Client: The target is a death domain-containing protein from Amphimedon queenslandica: PVESNNGTQIKQVNHQSSDKNLLDKEPKLKDLHRLFDSSAAHFLTIGTALDVEVDDLSHSEKSTSDKLRAVFKRWIDSNEGVTWRNALKVCEDYPEKFGKVKAGVDKFLESDRALKEYLK

The starting nanobody, numbered sequentially along its chain: QVQLVESGGGLVRPGGSLRLSCAASGSTISGMILGWYRQAPGKQRELVARILGEGLTEYADSVKGRFTISRDNAKNAVYLQMNSLKPEDTAVYYCNAYSPLRPGENYWGQGTQVTVSS

Predicted structure:
Amino acid sequence: PVESNNGTQIKQVNHQSSDKNLLDKEPKLKDLHRLFDSSAAHFLTIGTALDVEVDDLSHSEKSTSDKLRAVFKRWIDSNEGVTWRNALKVCEDYPEKFGKVKAGVDKFLESDRALKEYLK
Amino acid sequence: QVQLVESGGGLVRPGGSLRLSCAASGSTISGMILGWYRQAPGKQRELVARILGEGLTEYADSVKGRFTISRDNAKNAVYLQMNSLKPEDTAVYYCNAYSPLRPGENYWGQGTQVTVSS
Repeated sequence: PVESNNGTQIKQVNHQSSDKNLLDKEPKLKDLHRLFDSSAAHFLTIGTALDVEVDDLSHSEKSTSDKLRAVFKRWIDSNEGVTWRNALKVCEDYPEKFGKVKAGVDKFLESDRALKEYLK
Repeated sequence: QVQLVESGGGLVRPGGSLRLSCAASGSTISGMILGWYRQAPGKQRELVARILGEGLTEYADSVKGRFTISRDNAKNAVYLQMNSLKPEDTAVYYCNAYSPLRPGENYWGQGTQVTVSS
């Protein structure tokens, strides 16, 4: 526990526990699907960027929205780098495809709803 | 960077009221999560109340209905109205501001003593 009772500026150490850093929290499938759906046509880019197998989805007759959901489900189930930080990195690496998505994710993560859901 | 300074602590009888203030300087606290924590001797620091960027408030069960957190972004300040004070509220109270999206933006004040004497 913190032992100083004075709260000096040196106690404002930049280290933050991972449970206080929203970007290190695992995104829920419902939030990913909702926020990325406007760019569902780019599910291949998302899957490739997240190192998720997509070849069978390319040949599927499912909607692009359903394919996007499948990509995110596979990512979450992989337990490999499943964080909001990495979801945002996809948007940052492909801004022409995901500029609106990035803005929506940023707005969601700044919302009181997201903070309440993810920082508990 | 942000510097936080608490004021308004003091000695009060049980049943009394105090209003704590926390003034921020250096940068705006608009958009940050603001909170009041307290630490009694020999105990760990605990969350008392916090107010999120859009105004949602959360309170420890022990203070619900008695304490009210508020923020004034124009004055770069956060407040804690403490009513119906009890001896178990005796502690050093700390103001906190942090950003959940920018690691390393977590700021604490030096604390203000609240003593409720029976």

Consultant: All the structures and shifts in binding here come from computation, not measurement.

Client: What does L52H do in the nanobody's CDR2?

Consultant: It ranks lower than the starting design, which remains the parent. Neither can be placed reliably on the target, so contacts offer no explanation.

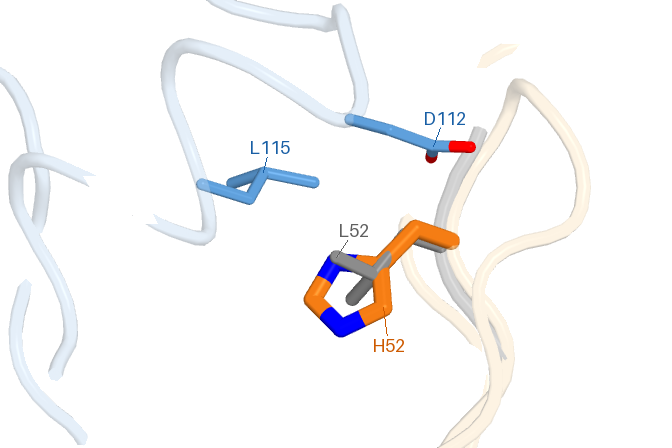
L52H near target Asp112 and Leu115, with the old binder laid onto the new pose, the old side chain gray, the new one orange and target residues blue. Only one of the repeated predictions is pictured each time, with dashes for its possible hydrogen bonds; the discussion ignores those that don't recur across predictions.

Client: What about I33V+N106D, in CDR1 and CDR3?

Consultant: That is a predicted gain, and the pair becomes the parent. A credible pose emerges, with binder Val33 grazing target Leu115. Binder Asp106 rests against target His15 and forms a salt bridge with Lys20, a charge pairing unavailable to neutral asparagine. That may help, but the changes arrive together, so neither gets sole credit.

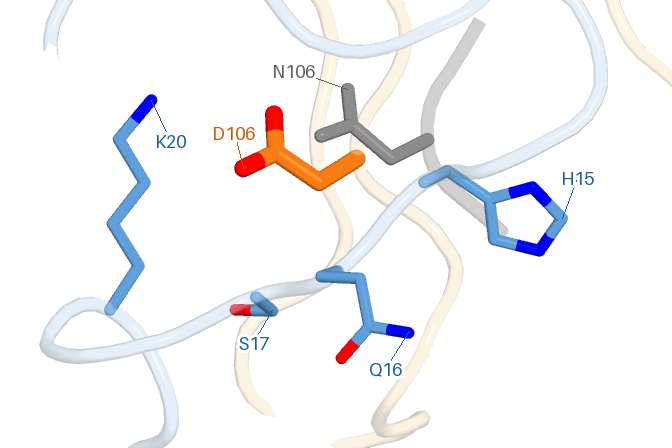
N106D with target His15, Gln16, Ser17 and Lys20.

Client: And E54H in CDR2?

Consultant: Predicted binding is greatly reduced, so Glu54 stays. It lies against target Ser111 and Asp112, hydrogen-bonding to Asp112 through its own backbone and to that residue's backbone. With histidine, the pose becomes uncertain. Glutamate's fit may matter more than its awkward closeness to the like-charged Asp112.

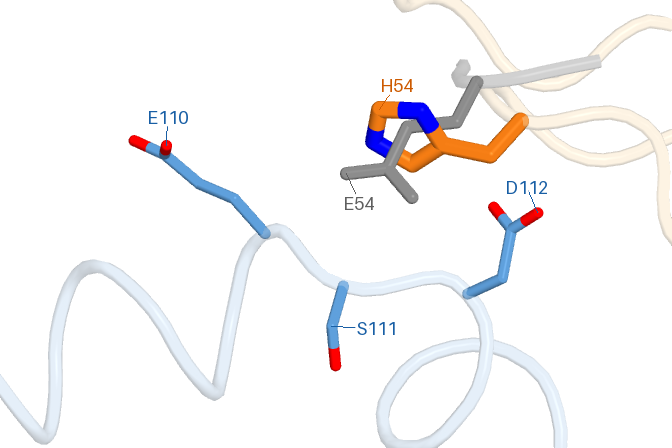
E54H with target Glu110, Ser111 and Asp112.

Client: How does G104Y+D106N fare in CDR3?

Consultant: It ranks lower and is dropped. Binder Gly104 has no lasting contact, whereas Asp106 supplies the salt bridge to target Lys20. The variant has no dependable pose. Removing that charge is a plausible cause, though the bulky tyrosine could contribute.

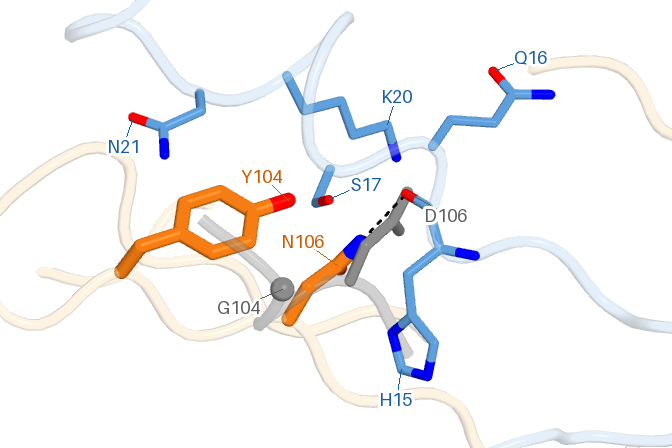
G104Y+D106N with target His15, Gln16, Ser17, Lys20 and Asn21.

Client: What happens with G104P?

Consultant: It is predicted to weaken binding, and the parent stands. The glycine has no stable contact to lose, yet the variant cannot be placed confidently. Proline restricts the backbone, perhaps denying CDR3 a shape it needs.

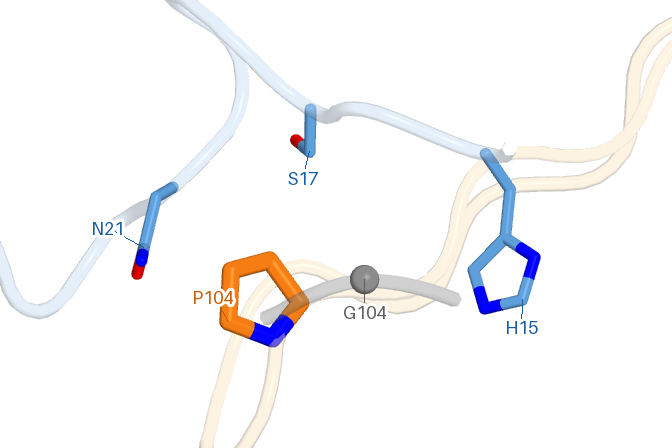
G104P laid onto the earlier design's pose, near target His15, Ser17 and Asn21.

Client: And N96F, at the base of CDR3?

Consultant: A predicted loss, so we keep Asn96. Its amide hydrogen-bonds to target Lys20, which phenylalanine's ring cannot do, and the variant's placement is unclear. That lysine seems to prefer a polar partner here.

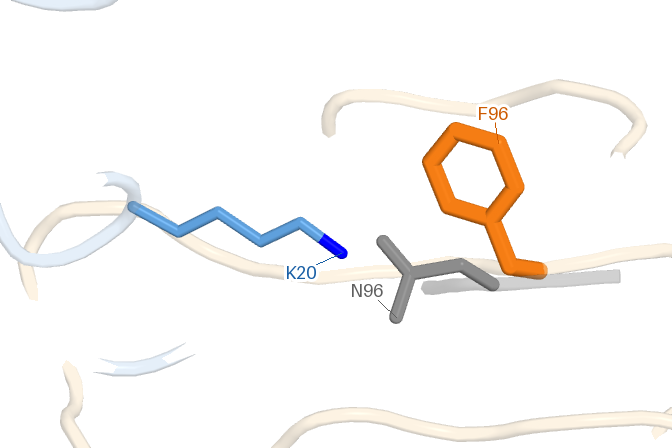
N96F with target Lys20.

Client: What does Y98D do, further along that loop?

Consultant: It is predicted to diminish binding sharply and is discarded. Binder Tyr98 lies against target Lys20 and Leu119, while aspartate leaves no reliable pose. An acid near lysine sounds attractive, but this spot probably needs a broad surface to cover the leucine and the lysine's hydrocarbon stem.

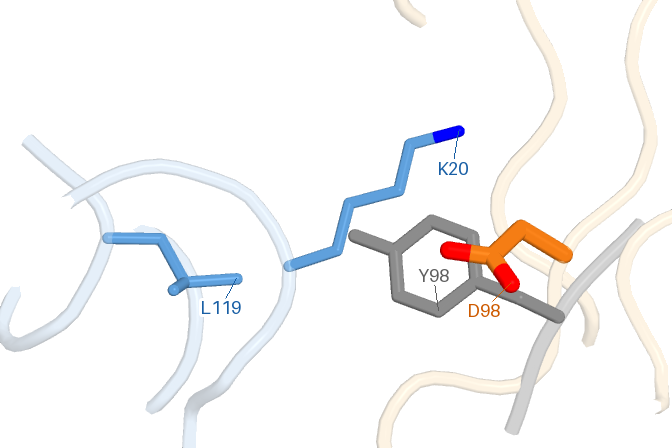
Y98D with target Lys20 and Leu119.

Client: How about G104S?

Consultant: Predicted binding is essentially unchanged, so the parent keeps glycine. The pose moves, and the serine just brushes target Asn14. A small polar side chain appears tolerable without adding much.

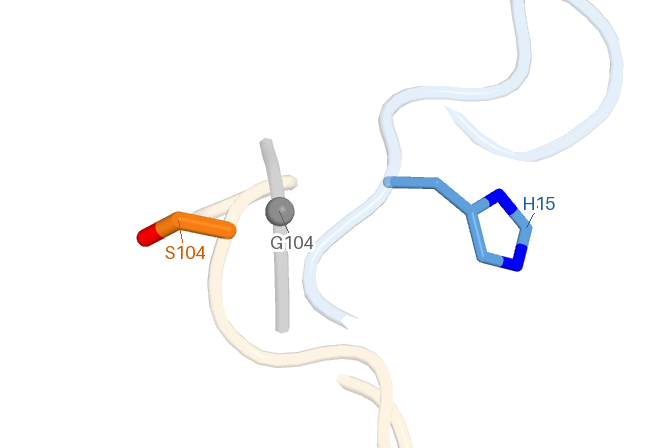
G104S with target His15.

Client: And D106N+Y107H, both in CDR3?

Consultant: The pair ranks lower and is set aside. Binder Tyr107 has no persistent contact here, but Asp106 meets target His15 and Lys20, and the variant lacks a convincing pose. Both pairs that restore asparagine lose ground, which implicates the salt bridge without isolating it.

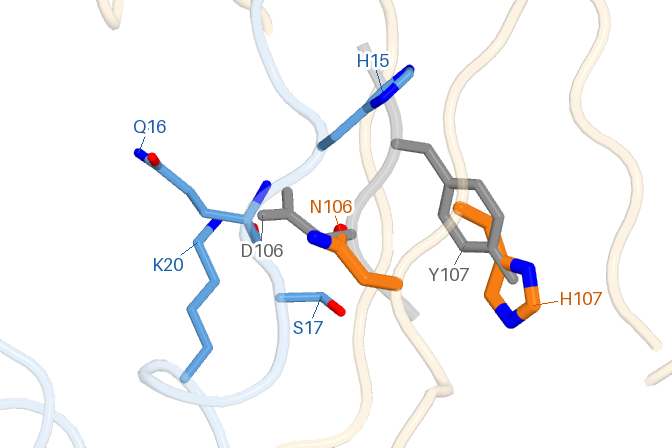
D106N+Y107H with target His15, Gln16, Ser17 and Lys20.

Client: What comes of Y98W?

Consultant: It is predicted to strengthen binding and is carried forward. Tryptophan meets target Lys20 and Leu119 as tyrosine does, but with a larger ring system, and the pose shifts. Binder Tyr37 gains a hydrogen bond, and Arg50 a salt bridge, to target Asp19. Binder Leu101 trades target Leu22 and Leu23 for the target's own Asp106, while binder Pro100 loses a backbone hydrogen bond to Leu22. The benefit may reflect both broader coverage and this repositioning.

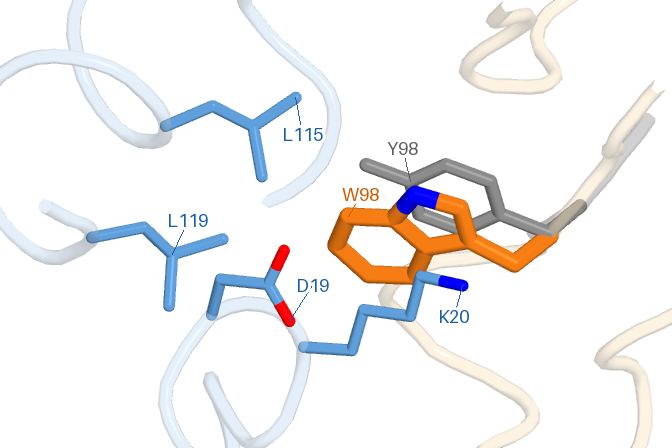
Y98W with target Asp19, Lys20, Leu115 and Leu119.

Client: And G104E on that parent?

Consultant: Predicted binding is improved, making this the new parent. Gly104 now only skims target Asn14, whereas glutamate settles against Val13 as the pose moves again. Its long, flexible side chain may reach surface that glycine and serine cannot, although serine was tried on an earlier parent.

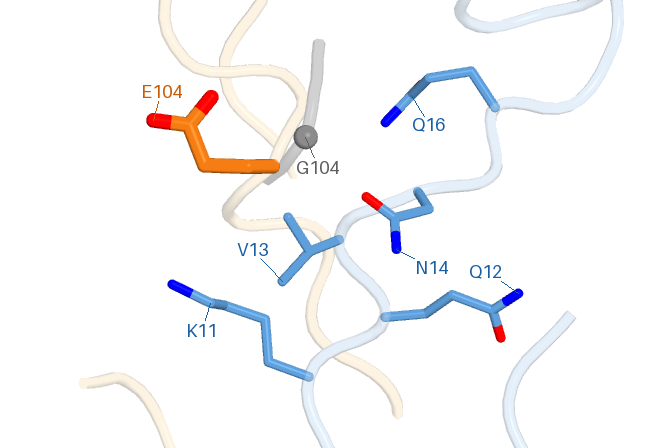
G104E with target Lys11, Gln12, Val13, Asn14 and Gln16.

Client: What about G55T+P100G, in CDR2 and CDR3?

Consultant: That is a large predicted loss, and neither change is kept. In the parent, binder Gly55 makes a backbone hydrogen bond to target Asp112, and binder Pro100 sits against target Leu115. The variant has no trustworthy pose. Threonine could strain the CDR2 turn, or glycine could loosen CDR3 and remove a hydrophobic contact; this round cannot separate them.

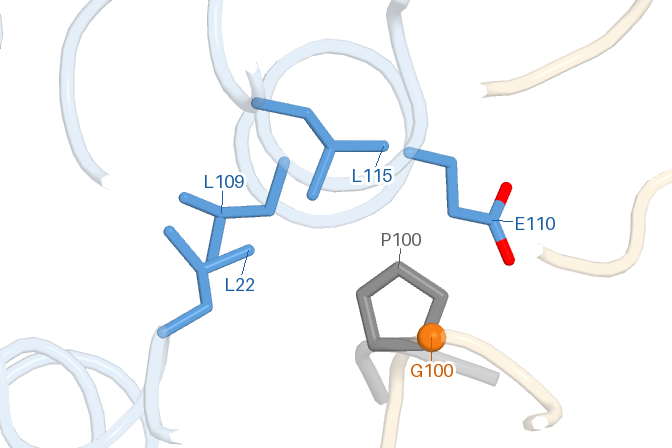
P100G laid onto the earlier design's pose, with target Leu22, Leu109, Glu110 and Leu115.

Client: And G53V+L101M, in the same two loops?

Consultant: It ranks far lower, so the parent is retained. Binder Val53 keeps glycine's backbone bond to target Asp112 and adds contact with Leu115. Binder Met101 keeps leucine's contact with target Leu109 but exchanges target Asp106 and Glu110 for Leu23. In the shifted pose, binder Pro103 moves from target Leu23 to Asn21, and binder Tyr37 and Arg50 lose their hydrogen bonds to target Asp19. Those lost bonds may explain the drop, but either change could be responsible.

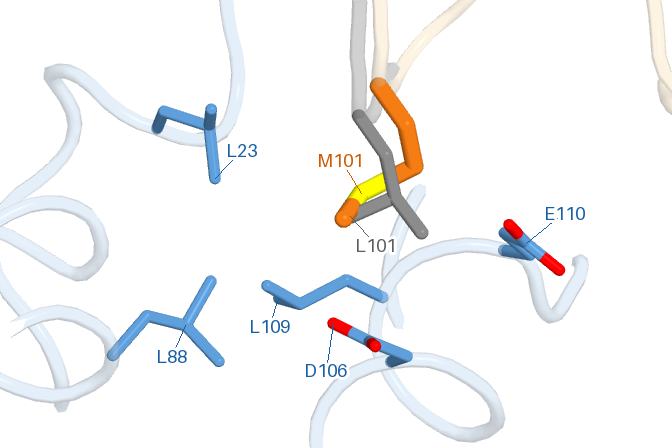
L101M with target Leu23, Leu88, Asp106, Leu109 and Glu110.

Client: What does Y107F do?

Consultant: It ranks about level with the parent, which keeps Tyr107. Neither ring touches the target consistently in these models, so the hydroxyl seems to matter little.

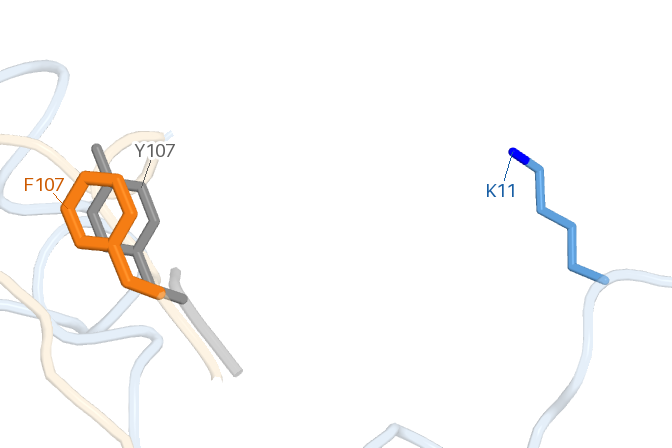
Y107F with target Lys11.

Client: How does G53L fare?

Consultant: It is predicted to boost binding and joins the parent. Binder Leu53 preserves the backbone hydrogen bond to target Asp112 and adds contact with Glu110, plausibly along the nonpolar part of that residue. So there seems to be room for a side chain here, though valine's effect alone remains unknown.

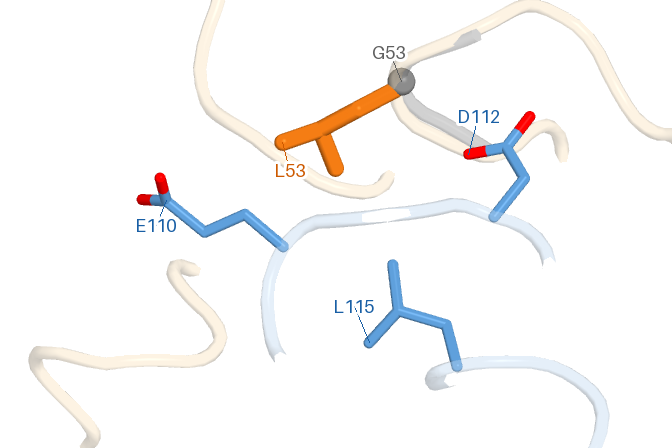
G53L with target Glu110, Asp112 and Leu115.

Client: And D106Y in the binder?

Consultant: Predicted binding is much reduced, so Asp106 stays. Tyrosine gives up the salt bridge to target Lys20 for glancing contacts with Thr8, Gln9, Ile10, Ser17 and Lys20. The pose shifts, bringing binder Leu53 against target Leu115 and restoring Pro100's backbone bond to target Leu22. However, binder Tyr37 and Arg50 lose their hydrogen bonds to target Asp19, binder Asn96 loses its bond to Lys20, and Arg50 ends up near that like-charged lysine. The binder's aspartate apparently helps hold this polar network together.

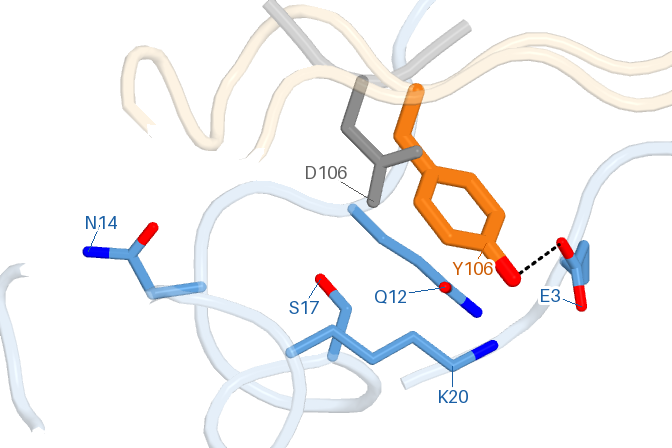
D106Y with target Glu3, Gln12, Asn14, Ser17 and Lys20.

Client: What about T28S in CDR1?

Consultant: There is no appreciable predicted difference, and Thr28 stays. Neither residue engages the target steadily, so removing a methyl group probably has little to disturb.

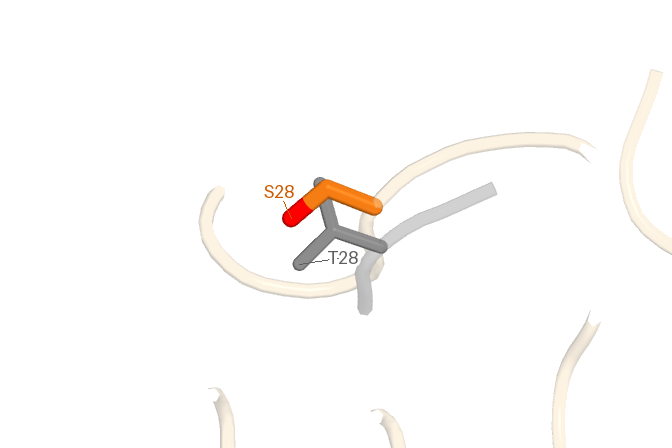
T28S, with no target residue close enough to draw.

Client: Which design ranks highest overall?

Consultant: The one carrying I33V+G53L+Y98W+G104E+N106D. It ranks far higher than the start, and its predicted interface is moderately confident. Its sequence is: QVQLVESGGGLVRPGGSLRLSCAASGSTISGMVLGWYRQAPGKQRELVARILLEGLTEYADSVKGRFTISRDNAKNAVYLQMNSLKPEDTAVYYCNAWSPLRPEEDYWGQGTQVTVSS

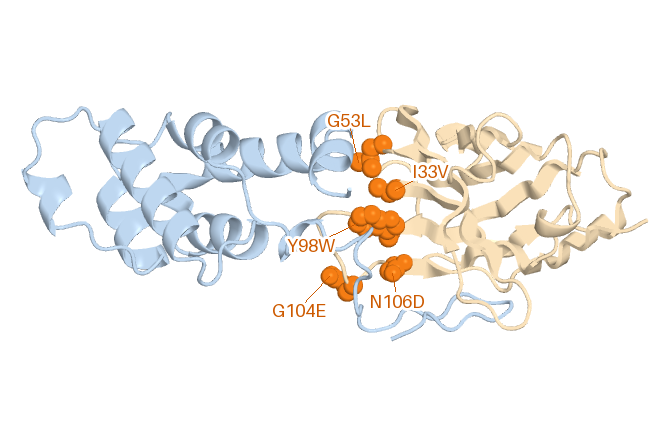
The whole final complex, with the target pale blue, the binder pale orange and side chains that differ from the start as orange spheres.

Client: So what does this target want from a binder?

Consultant: The predictions favor surrounding target Lys20 with complementary side chains: an acid at binder position 106, a hydrogen-bond acceptor at 96, and a large aromatic at 98 that also covers target Leu119. Beside these, binder Tyr37 and Arg50 hydrogen-bond to target Asp19.

They also favor a CDR2 whose backbone, from Leu53 to Leu56, hydrogen-bonds to target Asp112, with leucine at 53 reaching target Glu110 and glutamate kept at 54. Nonpolar binder residues cover nearby helical surface: Leu52 and Pro100 meet target Leu115, and Leu101 meets target Leu109. Glutamate is favored at binder position 104, which in the final model lies against target Lys11.

They argue against tyrosine at binder position 106, phenylalanine at 96, aspartate at 98, histidine at 54 and proline at 104, and more tentatively against asparagine at 106 or altering Gly55, Pro100 and Leu101. New contacts seem a poor trade when they cost the polar network around target Asp19 and Lys20.